Mutating an antibody Fv against a Hyphomonadaceae excisionase

The target was excisionase from Hyphomonadaceae: MNTMTNNSQSTDSKLRPAFATIKDWVTISGISRSKTYELLNIGDLKAVRVGGRTLIDVEAGLDWLGQQPQWNGKS

The starting Fv, with its heavy chain (HC) and light chain (LC) each numbered sequentially, was: VH: EVQLQQSGAELVKPGASVKLSCTASGFLVYNNFIHWVKQRPEQGLEWIGRISLKFDSLKYDPKFQGKATITADTSSNTAYLQLSSLTSEDTAVYYCARLGATTYWGQGTTLTVSS VL: DIVLTQSQKFMSTSVGDRVSVTCKASQNIRKKLAWYQQKPGQSPKALIYSASNRQSGVPDRFTGSGSGTDFTLTISNVQSEDLAEYFCQQSESTLLTFGGGTKLEIK

Predicted starting complex, target first:
């Protein structure tokens, strides 16, 4: 169990890859594999290819996720 | 009602430090990215950085590395901006904001650094 | 850094007119551009996100358009309360940047 209260001032960091496989990105973000590919195709998410693997730019992806609409909207 | 309420104006001497606060109502700081922005009349708007507690993610513009420290506290639902080694160049209005498709700005905090 | 240039620093118009505020990015930012309105003595207010989507509560006389490097905020049927500074902001980079602003005067 991780608590973020008083320790949020010190940035208690968990190690996180700067680039993630699709599988790890799904775990980090909660966005499905198929939606992830859709977002890559339209440029909302960023990735690089290394040896045939697609690696998601995690920081850019989290910034994109943080800009999405707040859930309680009707439109 | 969604609101970002910032702390009051500050008048401080060069060399001191100051910690500005930004308290959210109507949403949780834990679940959102909170950004800090500096505004001076001749320099316009400058993005300082942002924090996400949920993703344990913190980023600064390199120009503010070492000058600014962004933190947040879930129990008080408050984000903070600390500015150190203050000079006259730090005199500005500072905003906290939630940006993106659902955007809210705080009312701003005026910081004056004067001898 | 991605530089946003608003080439017109001041614009003057009359109630009922149509005015266009431009923003040019130094590189392709696709549609990751927002527009803000700041009235004198107030904090910024969001108008447009993702180049063309109006924020909730923003009148439909405000429209955003463009993609890539060239973007426009159009204010049709200008009202006296539209006296403000308008500025763009990009989020293609994780280092967010703002345009220099365009001050709109209403005659």
């Amino acid at each position: 169990m991780n608590t973020m209260t008083n320790n949020s001032q010190s940035t208690d960091s968990k190690l996180r890859p700067a680039f993630a496989t699709i599988k790890d990105w799904v775990t980090i973000s909660g966005i499905s594999r198929s939606k992830t590919y859709e977002l890559l195709n339209i440029g909302d998410l960023k990735a690089v290819r290394v040896g045939g693997r697609t690696l998601i730019d995690v920081e850019a992806g989290l910034d994109w996720l943080g800009q999405q609409p707040q859930w309680n909207g009707k439109s | 009602e969604v609101q970002l309420q910032q702390s009051g104006a500050e008048l401080v001497k060069p060399g001191a430090s100051v910690k500005l606060s930004c308290t959210a109502s109507g949403f949780l700081v834990y679940n959102n990215f909170i950004h800090w922005v500096k505004q001076r009349p001749e320099q316009g708007l400058e993005w300082i950085g942002r924090i996400s507690l949920k993703f344990d993610s913190l980023k600064y513009d390199p120009k503010f590395q070492g000058k600014a420290t962004i933190t947040a506290d879930t129990s008080s639902n408050t984000a903070y901006l600390q500015l150190s080694s203050l000079t006259s160049e730090d005199t500005a209005v500072y905003y906290c904001a939630r940006l993106g498709a659902t955007t809210y700005w705080g009312q701003g905090t005026t910081l004056t650094v004067s001898s | 850094d991605i530089v946003l240039t608003q080439s017109q620093k001041f614009m003057s118009t009359s109630v009922g007119d149509r005015v266009s505020v431009t923003c040019k990015a130094s590189q392709n930012i696709r549609k990751k551009l927002a527009w803000y309105q700041q009235k004198p003595g107030q904090s910024p207010k969001a108008l447009i996100y993702s180049a063309s989507n109006r924020q909730s509560g923003v009148p439909d006389r405000f429209t955003g358009s463009g993609s890539g490097t060239d973007f426009t905020l159009t204010i049709s049927n200008v009202q006296s309360e539209d006296l403000a500074e308008y500025f763009c902001q990009q989020s293609e980079s994780t280092l967010l940047t703002f345009g220099g602003g365009t001050k709109l005067e209403i005659k």

All structures and binding outcomes here were predicted by computation, and none was measured.

The first variant combined HC F33S and L53M. HC Phe33 had rested against target Leu62, Asp63 and Gly66, while HC Leu53 had no consistent partner. Predicted affinity was far lower than for the starting design. No reliable binding pose emerged. Serine probably could not cover the helix as the aromatic ring had, although neither mutation was tested alone.

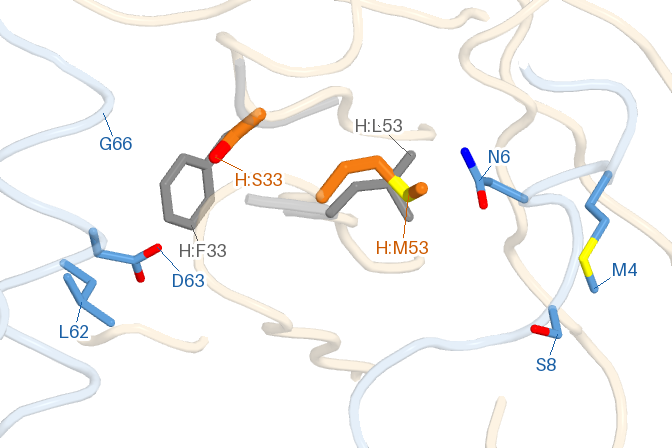
HC F33S and L53M are shown with target Leu62, Asp63 and Gly66, with old side chains in gray, new ones in orange and target residues in blue. Each close-up shows one of several predicted models, with close polar atoms joined by dashes; the text counts only contacts that most of the models share.

HC F33P replaced the same ring, this time alongside HC G100F, at a glycine that grazed target Gln67. The variant ranked lower than the start and could not be placed with confidence. Losing the ring, constraining the backbone with proline and crowding CDR-H3 were all plausible causes.

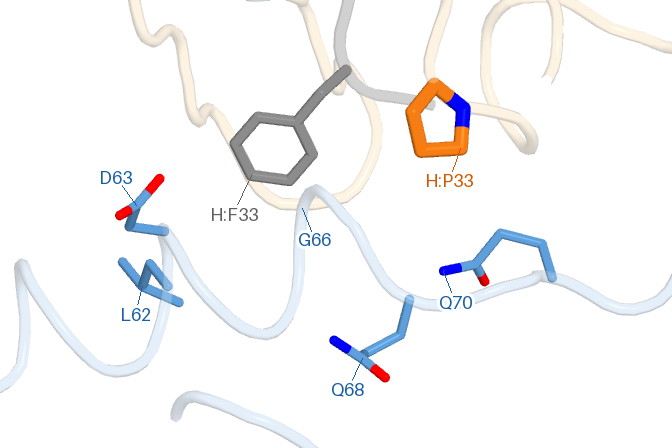
HC F33P is shown with target Leu62, Asp63 and Gly66.

HC K59T changed a CDR-H2 lysine that lay against target Glu59 and formed a salt bridge with it. This single mutation was predicted to destabilize the complex severely. The new pose was uncertain, but a short, neutral threonine presumably left the glutamate without a positive partner.

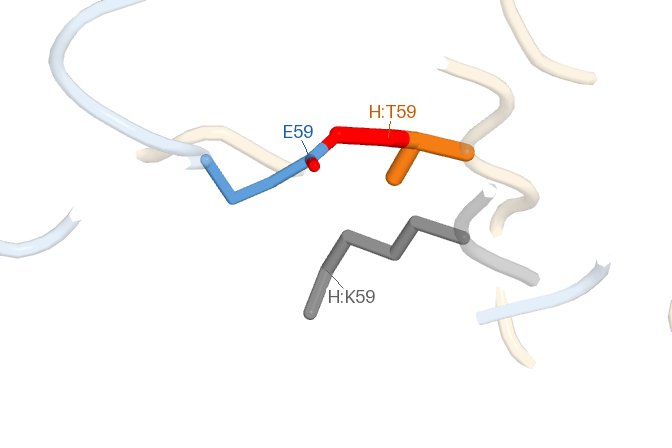
HC K59T is shown with target Glu59.

HC L53W and Y104K altered two residues without steady target contacts. Predicted affinity was essentially unchanged, and the starting design was retained. In a shifted pose, HC Trp53 met target Ser10, and the packing of HC Thr102 moved from target Gln70 to Pro69. These changes apparently brought no net benefit.

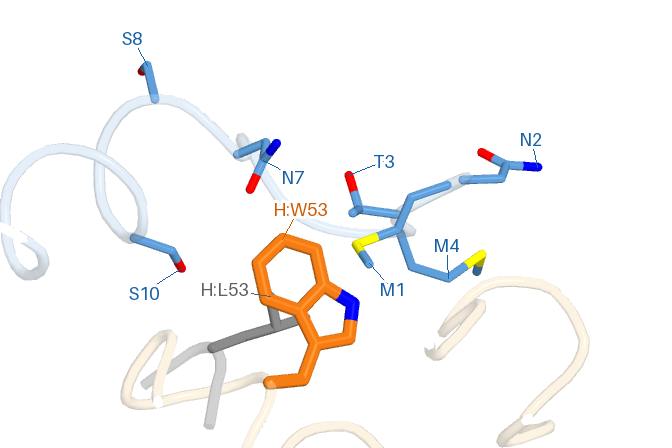
HC L53W is shown with the target's N-terminal residues, including Ser10.

The next variant paired HC L99V with LC E92D. HC Leu99 had only brushed target Gly66 and Gln67, whereas LC Glu92 held target Lys46 through a salt bridge and a backbone hydrogen bond. The variant was predicted to bind much more weakly. It gave no dependable pose to show why. Valine branches closer to the backbone and aspartate has a shorter reach, so either conservative change might have disturbed the fit.

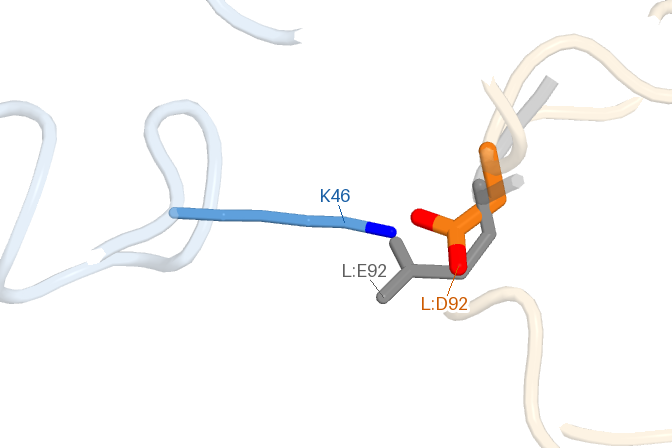
LC E92D is shown with target Lys46.

HC G100N, on its own, added a side chain to the glycine that grazed target Gln67. Predicted affinity was lower, and the pose was unresolved. Since the phenylalanine variant had also lost ground, this position may have needed glycine's small size or backbone freedom.

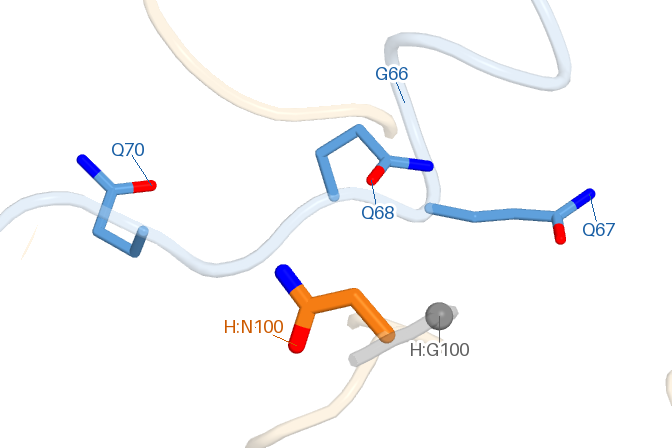
HC G100N is shown with target Gly66, Gln67, Gln68 and Gln70.

HC F55Q was tried with HC L99H. HC Phe55 had packed against target Leu62 and Leu65 and hydrogen-bonded through its backbone to target Arg16, while HC Leu99 lightly touched target Gly66 and Gln67. The pair ranked far lower, with no trustworthy pose. Polar glutamine was probably a poor match for the target's leucines, though the histidine could also have been responsible.

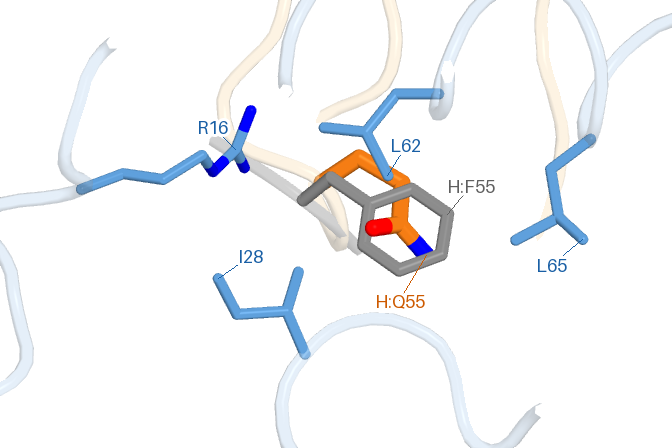
HC F55Q is shown with target Arg16, Leu62 and Leu65.

HC L58F enlarged a CDR-H2 residue that had no lasting contact with the target. It ranked about level with the start, which remained the best design so far. The phenylalanine found no partner either, which likely explained the indifference. Elsewhere, HC Arg98 gained a hydrogen bond to the backbone of target Gln68, without evident benefit.

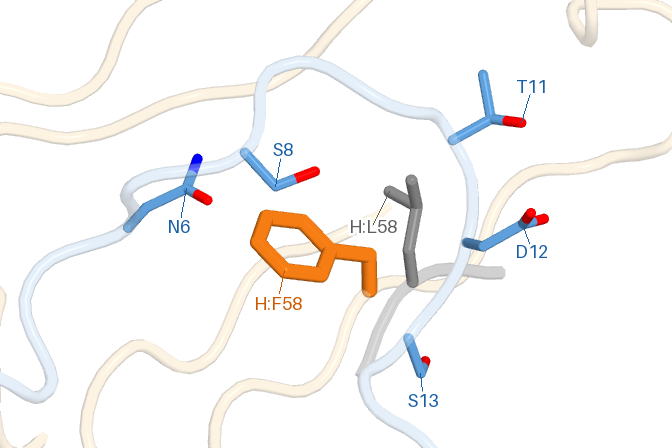
HC L58F is shown with target Thr11, Asp12 and Ser13.

LC R30L and S91L replaced an arginine that lay against target Gly43 and a serine that hydrogen-bonded to target Gln67. Together they were predicted to stabilize the complex, and both were carried forward in the best design so far. LC Leu30 kept the contact with Gly43, and LC Leu91 packed against Gln67. The pose shifted, adding hydrogen bonds from HC Asn32 and Tyr104 to target Gln70 and from HC Arg98 to the backbone of target Gln68. Glycine's exposed backbone and glutamine's methylene groups can both accommodate nonpolar neighbors, so better packing may have helped, as may the new heavy-chain bonds. Neither leucine could be credited separately.

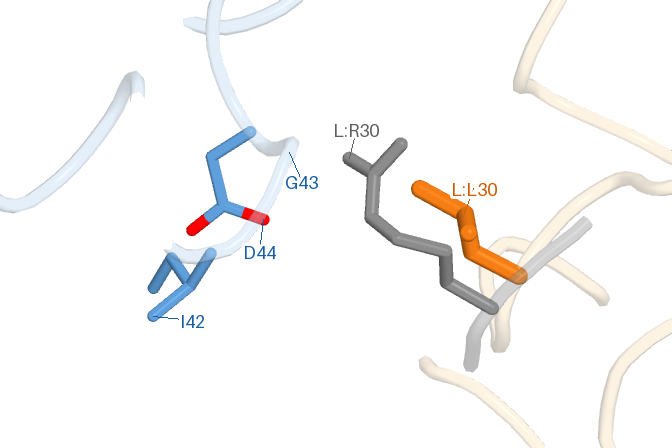
LC R30L is shown with target Ile42, Gly43 and Asp44.

On that background, LC K32R replaced a lysine that hydrogen-bonded to the backbone of target Gly43. The variant was predicted to bind more weakly than the best design so far. The arginine bonded to the backbones of target Gly43 and Asp44, and added packing and a salt bridge with Asp44. However, it also sat near the positive charge of target Lys46, and LC Leu30 lost its contact with Gly43 as the pose moved. Repulsion and lost packing may have outweighed the new salt bridge.

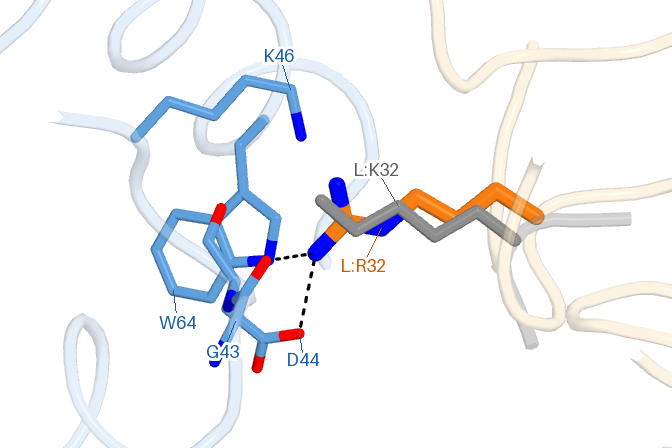
LC K32R is shown with target Gly43, Asp44 and Lys46.

HC R50H and L58H changed an arginine salt-bridged to target Asp63 and a leucine with no regular partner. Predicted affinity fell sharply. HC His50 hardly reached Asp63, and HC His58 made no steady contact. In the altered pose, HC Phe33 also lost Asp63, and the hydrogen bonds from HC Asn32 to target Gln70 and HC Arg98 to target Gln68 disappeared. The missing salt bridge was the likelier cause, given that position 58 had tolerated phenylalanine.

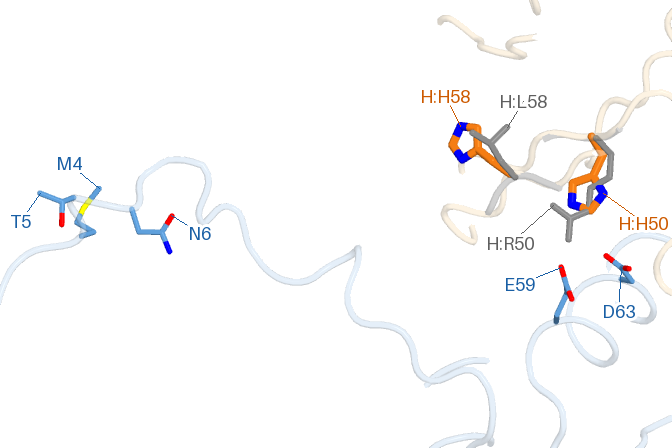
HC R50H and L58H are shown with target Glu59 and Asp63.

HC R50S revisited that arginine, together with HC A101T. The alanine had packed against target Pro69 and shared a backbone-to-backbone hydrogen bond with target Gln67. This variant ranked far lower and yielded no convincing pose. Serine could not have supplied the charge to pair with target Asp63, and the branched threonine may also have disturbed the close backbone approach.

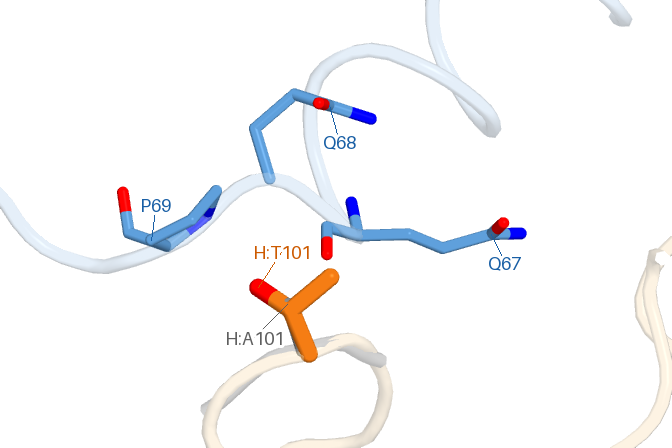
HC A101T is shown with target Gln67, Gln68 and Pro69, with the variant laid onto the earlier design's pose.

HC L99Y and A101W put aromatic rings at two CDR-H3 positions, one skimming target Gly66 and Gln67 and the other engaging target Gln67 and Pro69. The mutations were predicted to destabilize the complex greatly. No new contacts could be assigned reliably, but the loop may have lacked room for the rings. Every variant altering HC Leu99 had fared badly, including the smaller valine, which hinted at a need for leucine's shape, though each carried a second mutation.

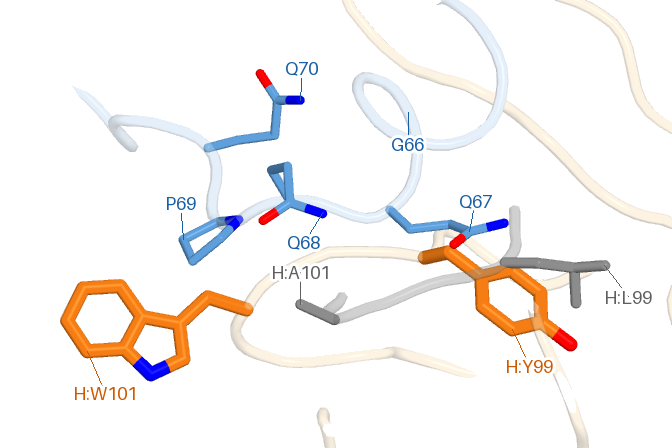
HC L99Y and A101W are shown with target Gly66 through Gln70.

HC S57L changed a CDR-H2 serine that had no stable target contact. The variant was predicted to bind more tightly and became the best design so far. HC Leu57 packed against target Glu59 and Leu62, probably extending the nonpolar cover over that helix. As the pose adjusted, HC Phe55 lost target Leu65, and HC Lys59 lost both its packing and its salt bridge with target Glu59, which now paired with HC Arg50. Read alongside HC K59T, this suggested that the glutamate needed a positive partner, but that more than one binder position could provide it.

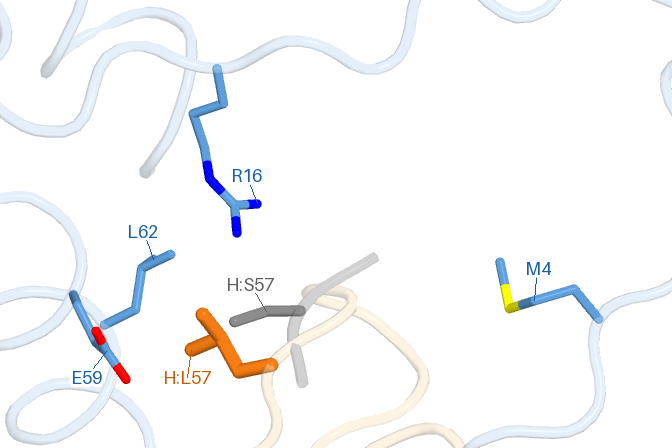
HC S57L is shown with target Arg16, Glu59 and Leu62.

HC Y104N was then combined with LC E92D. In the best design so far, HC Tyr104 only grazed target Gln70, and LC Glu92 retained its salt bridge and backbone hydrogen bond to target Lys46. Predicted affinity was higher, and both mutations were kept. HC Asn104 had no steady contact, and LC Asp92 preserved only the salt bridge, so the local contacts did not explain the gain. It may have come from a shift in pose that set HC Val2 against target Asn72 and let the backbones of HC Gly26 and Phe27 hydrogen-bond to that of target Gly73. The earlier setback involving LC E92D therefore probably reflected HC L99V or the different background.

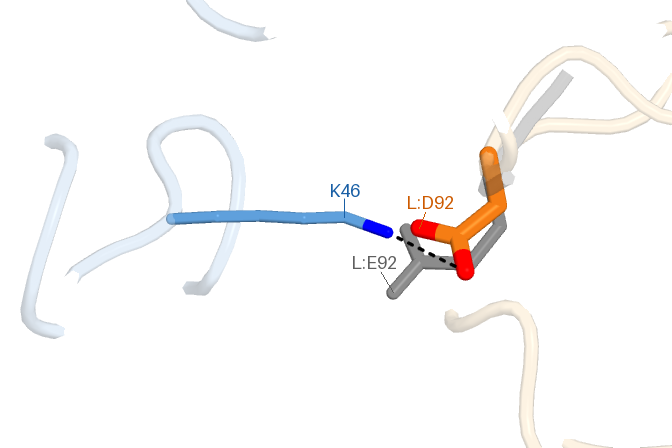
LC E92D is shown with target Lys46.

That variant was the best overall and ranked far higher than the start, with a confidently predicted interface. It carried HC S57L and Y104N with LC R30L, S91L and E92D: VH: EVQLQQSGAELVKPGASVKLSCTASGFLVYNNFIHWVKQRPEQGLEWIGRISLKFDLLKYDPKFQGKATITADTSSNTAYLQLSSLTSEDTAVYYCARLGATTNWGQGTTLTVSS VL: DIVLTQSQKFMSTSVGDRVSVTCKASQNILKKLAWYQQKPGQSPKALIYSASNRQSGVPDRFTGSGSGTDFTLTISNVQSEDLAEYFCQQLDSTLLTFGGGTKLEIK

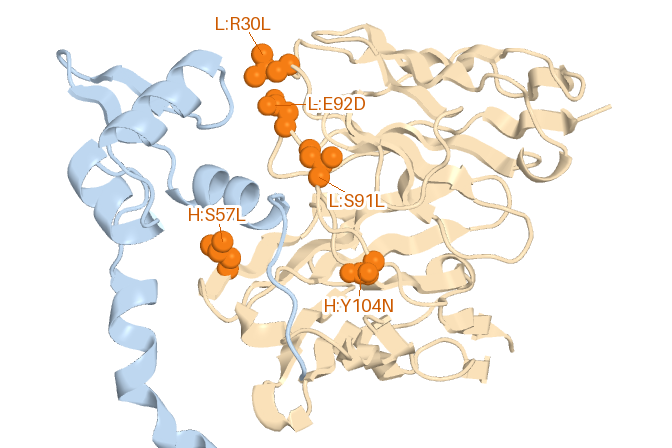
The final complex is shown with the target in pale blue, the binder in pale orange and the side chains that differ from the start as orange spheres.

Overall, the predictions favored a binder that met the target helix from Glu59 to Gln67 with both positive charge and nonpolar surface. HC Arg50 paired with target Glu59 and Asp63, while HC Phe33, Phe55 and Leu57 gathered around target Leu62, and LC Leu91 lay against target Gln67. In CDR-H3 they favored keeping HC Leu99 and the small Gly100 and Ala101, with HC Arg98 and Thr102 hydrogen-bonding to the target's C-terminal loop. At the target loop from Gly43 to Lys46, the preferred combination was leucine at LC 30, lysine at LC 32 and an acidic residue at LC 92.

The predictions argued against leaving the target helix's acidic residues unpaired, trading the binder's contacting phenylalanines for small or polar residues, adding bulk at HC 100 or 101, and bringing positive charge near target Lys46. HC 53 and 58 offered no predicted gain with the side chains tried. Because many mutations came in pairs, the clearest single-position preferences were a leucine at HC 57, glycine at HC 100, lysine over arginine at LC 32 and, in the starting pose, lysine at HC 59.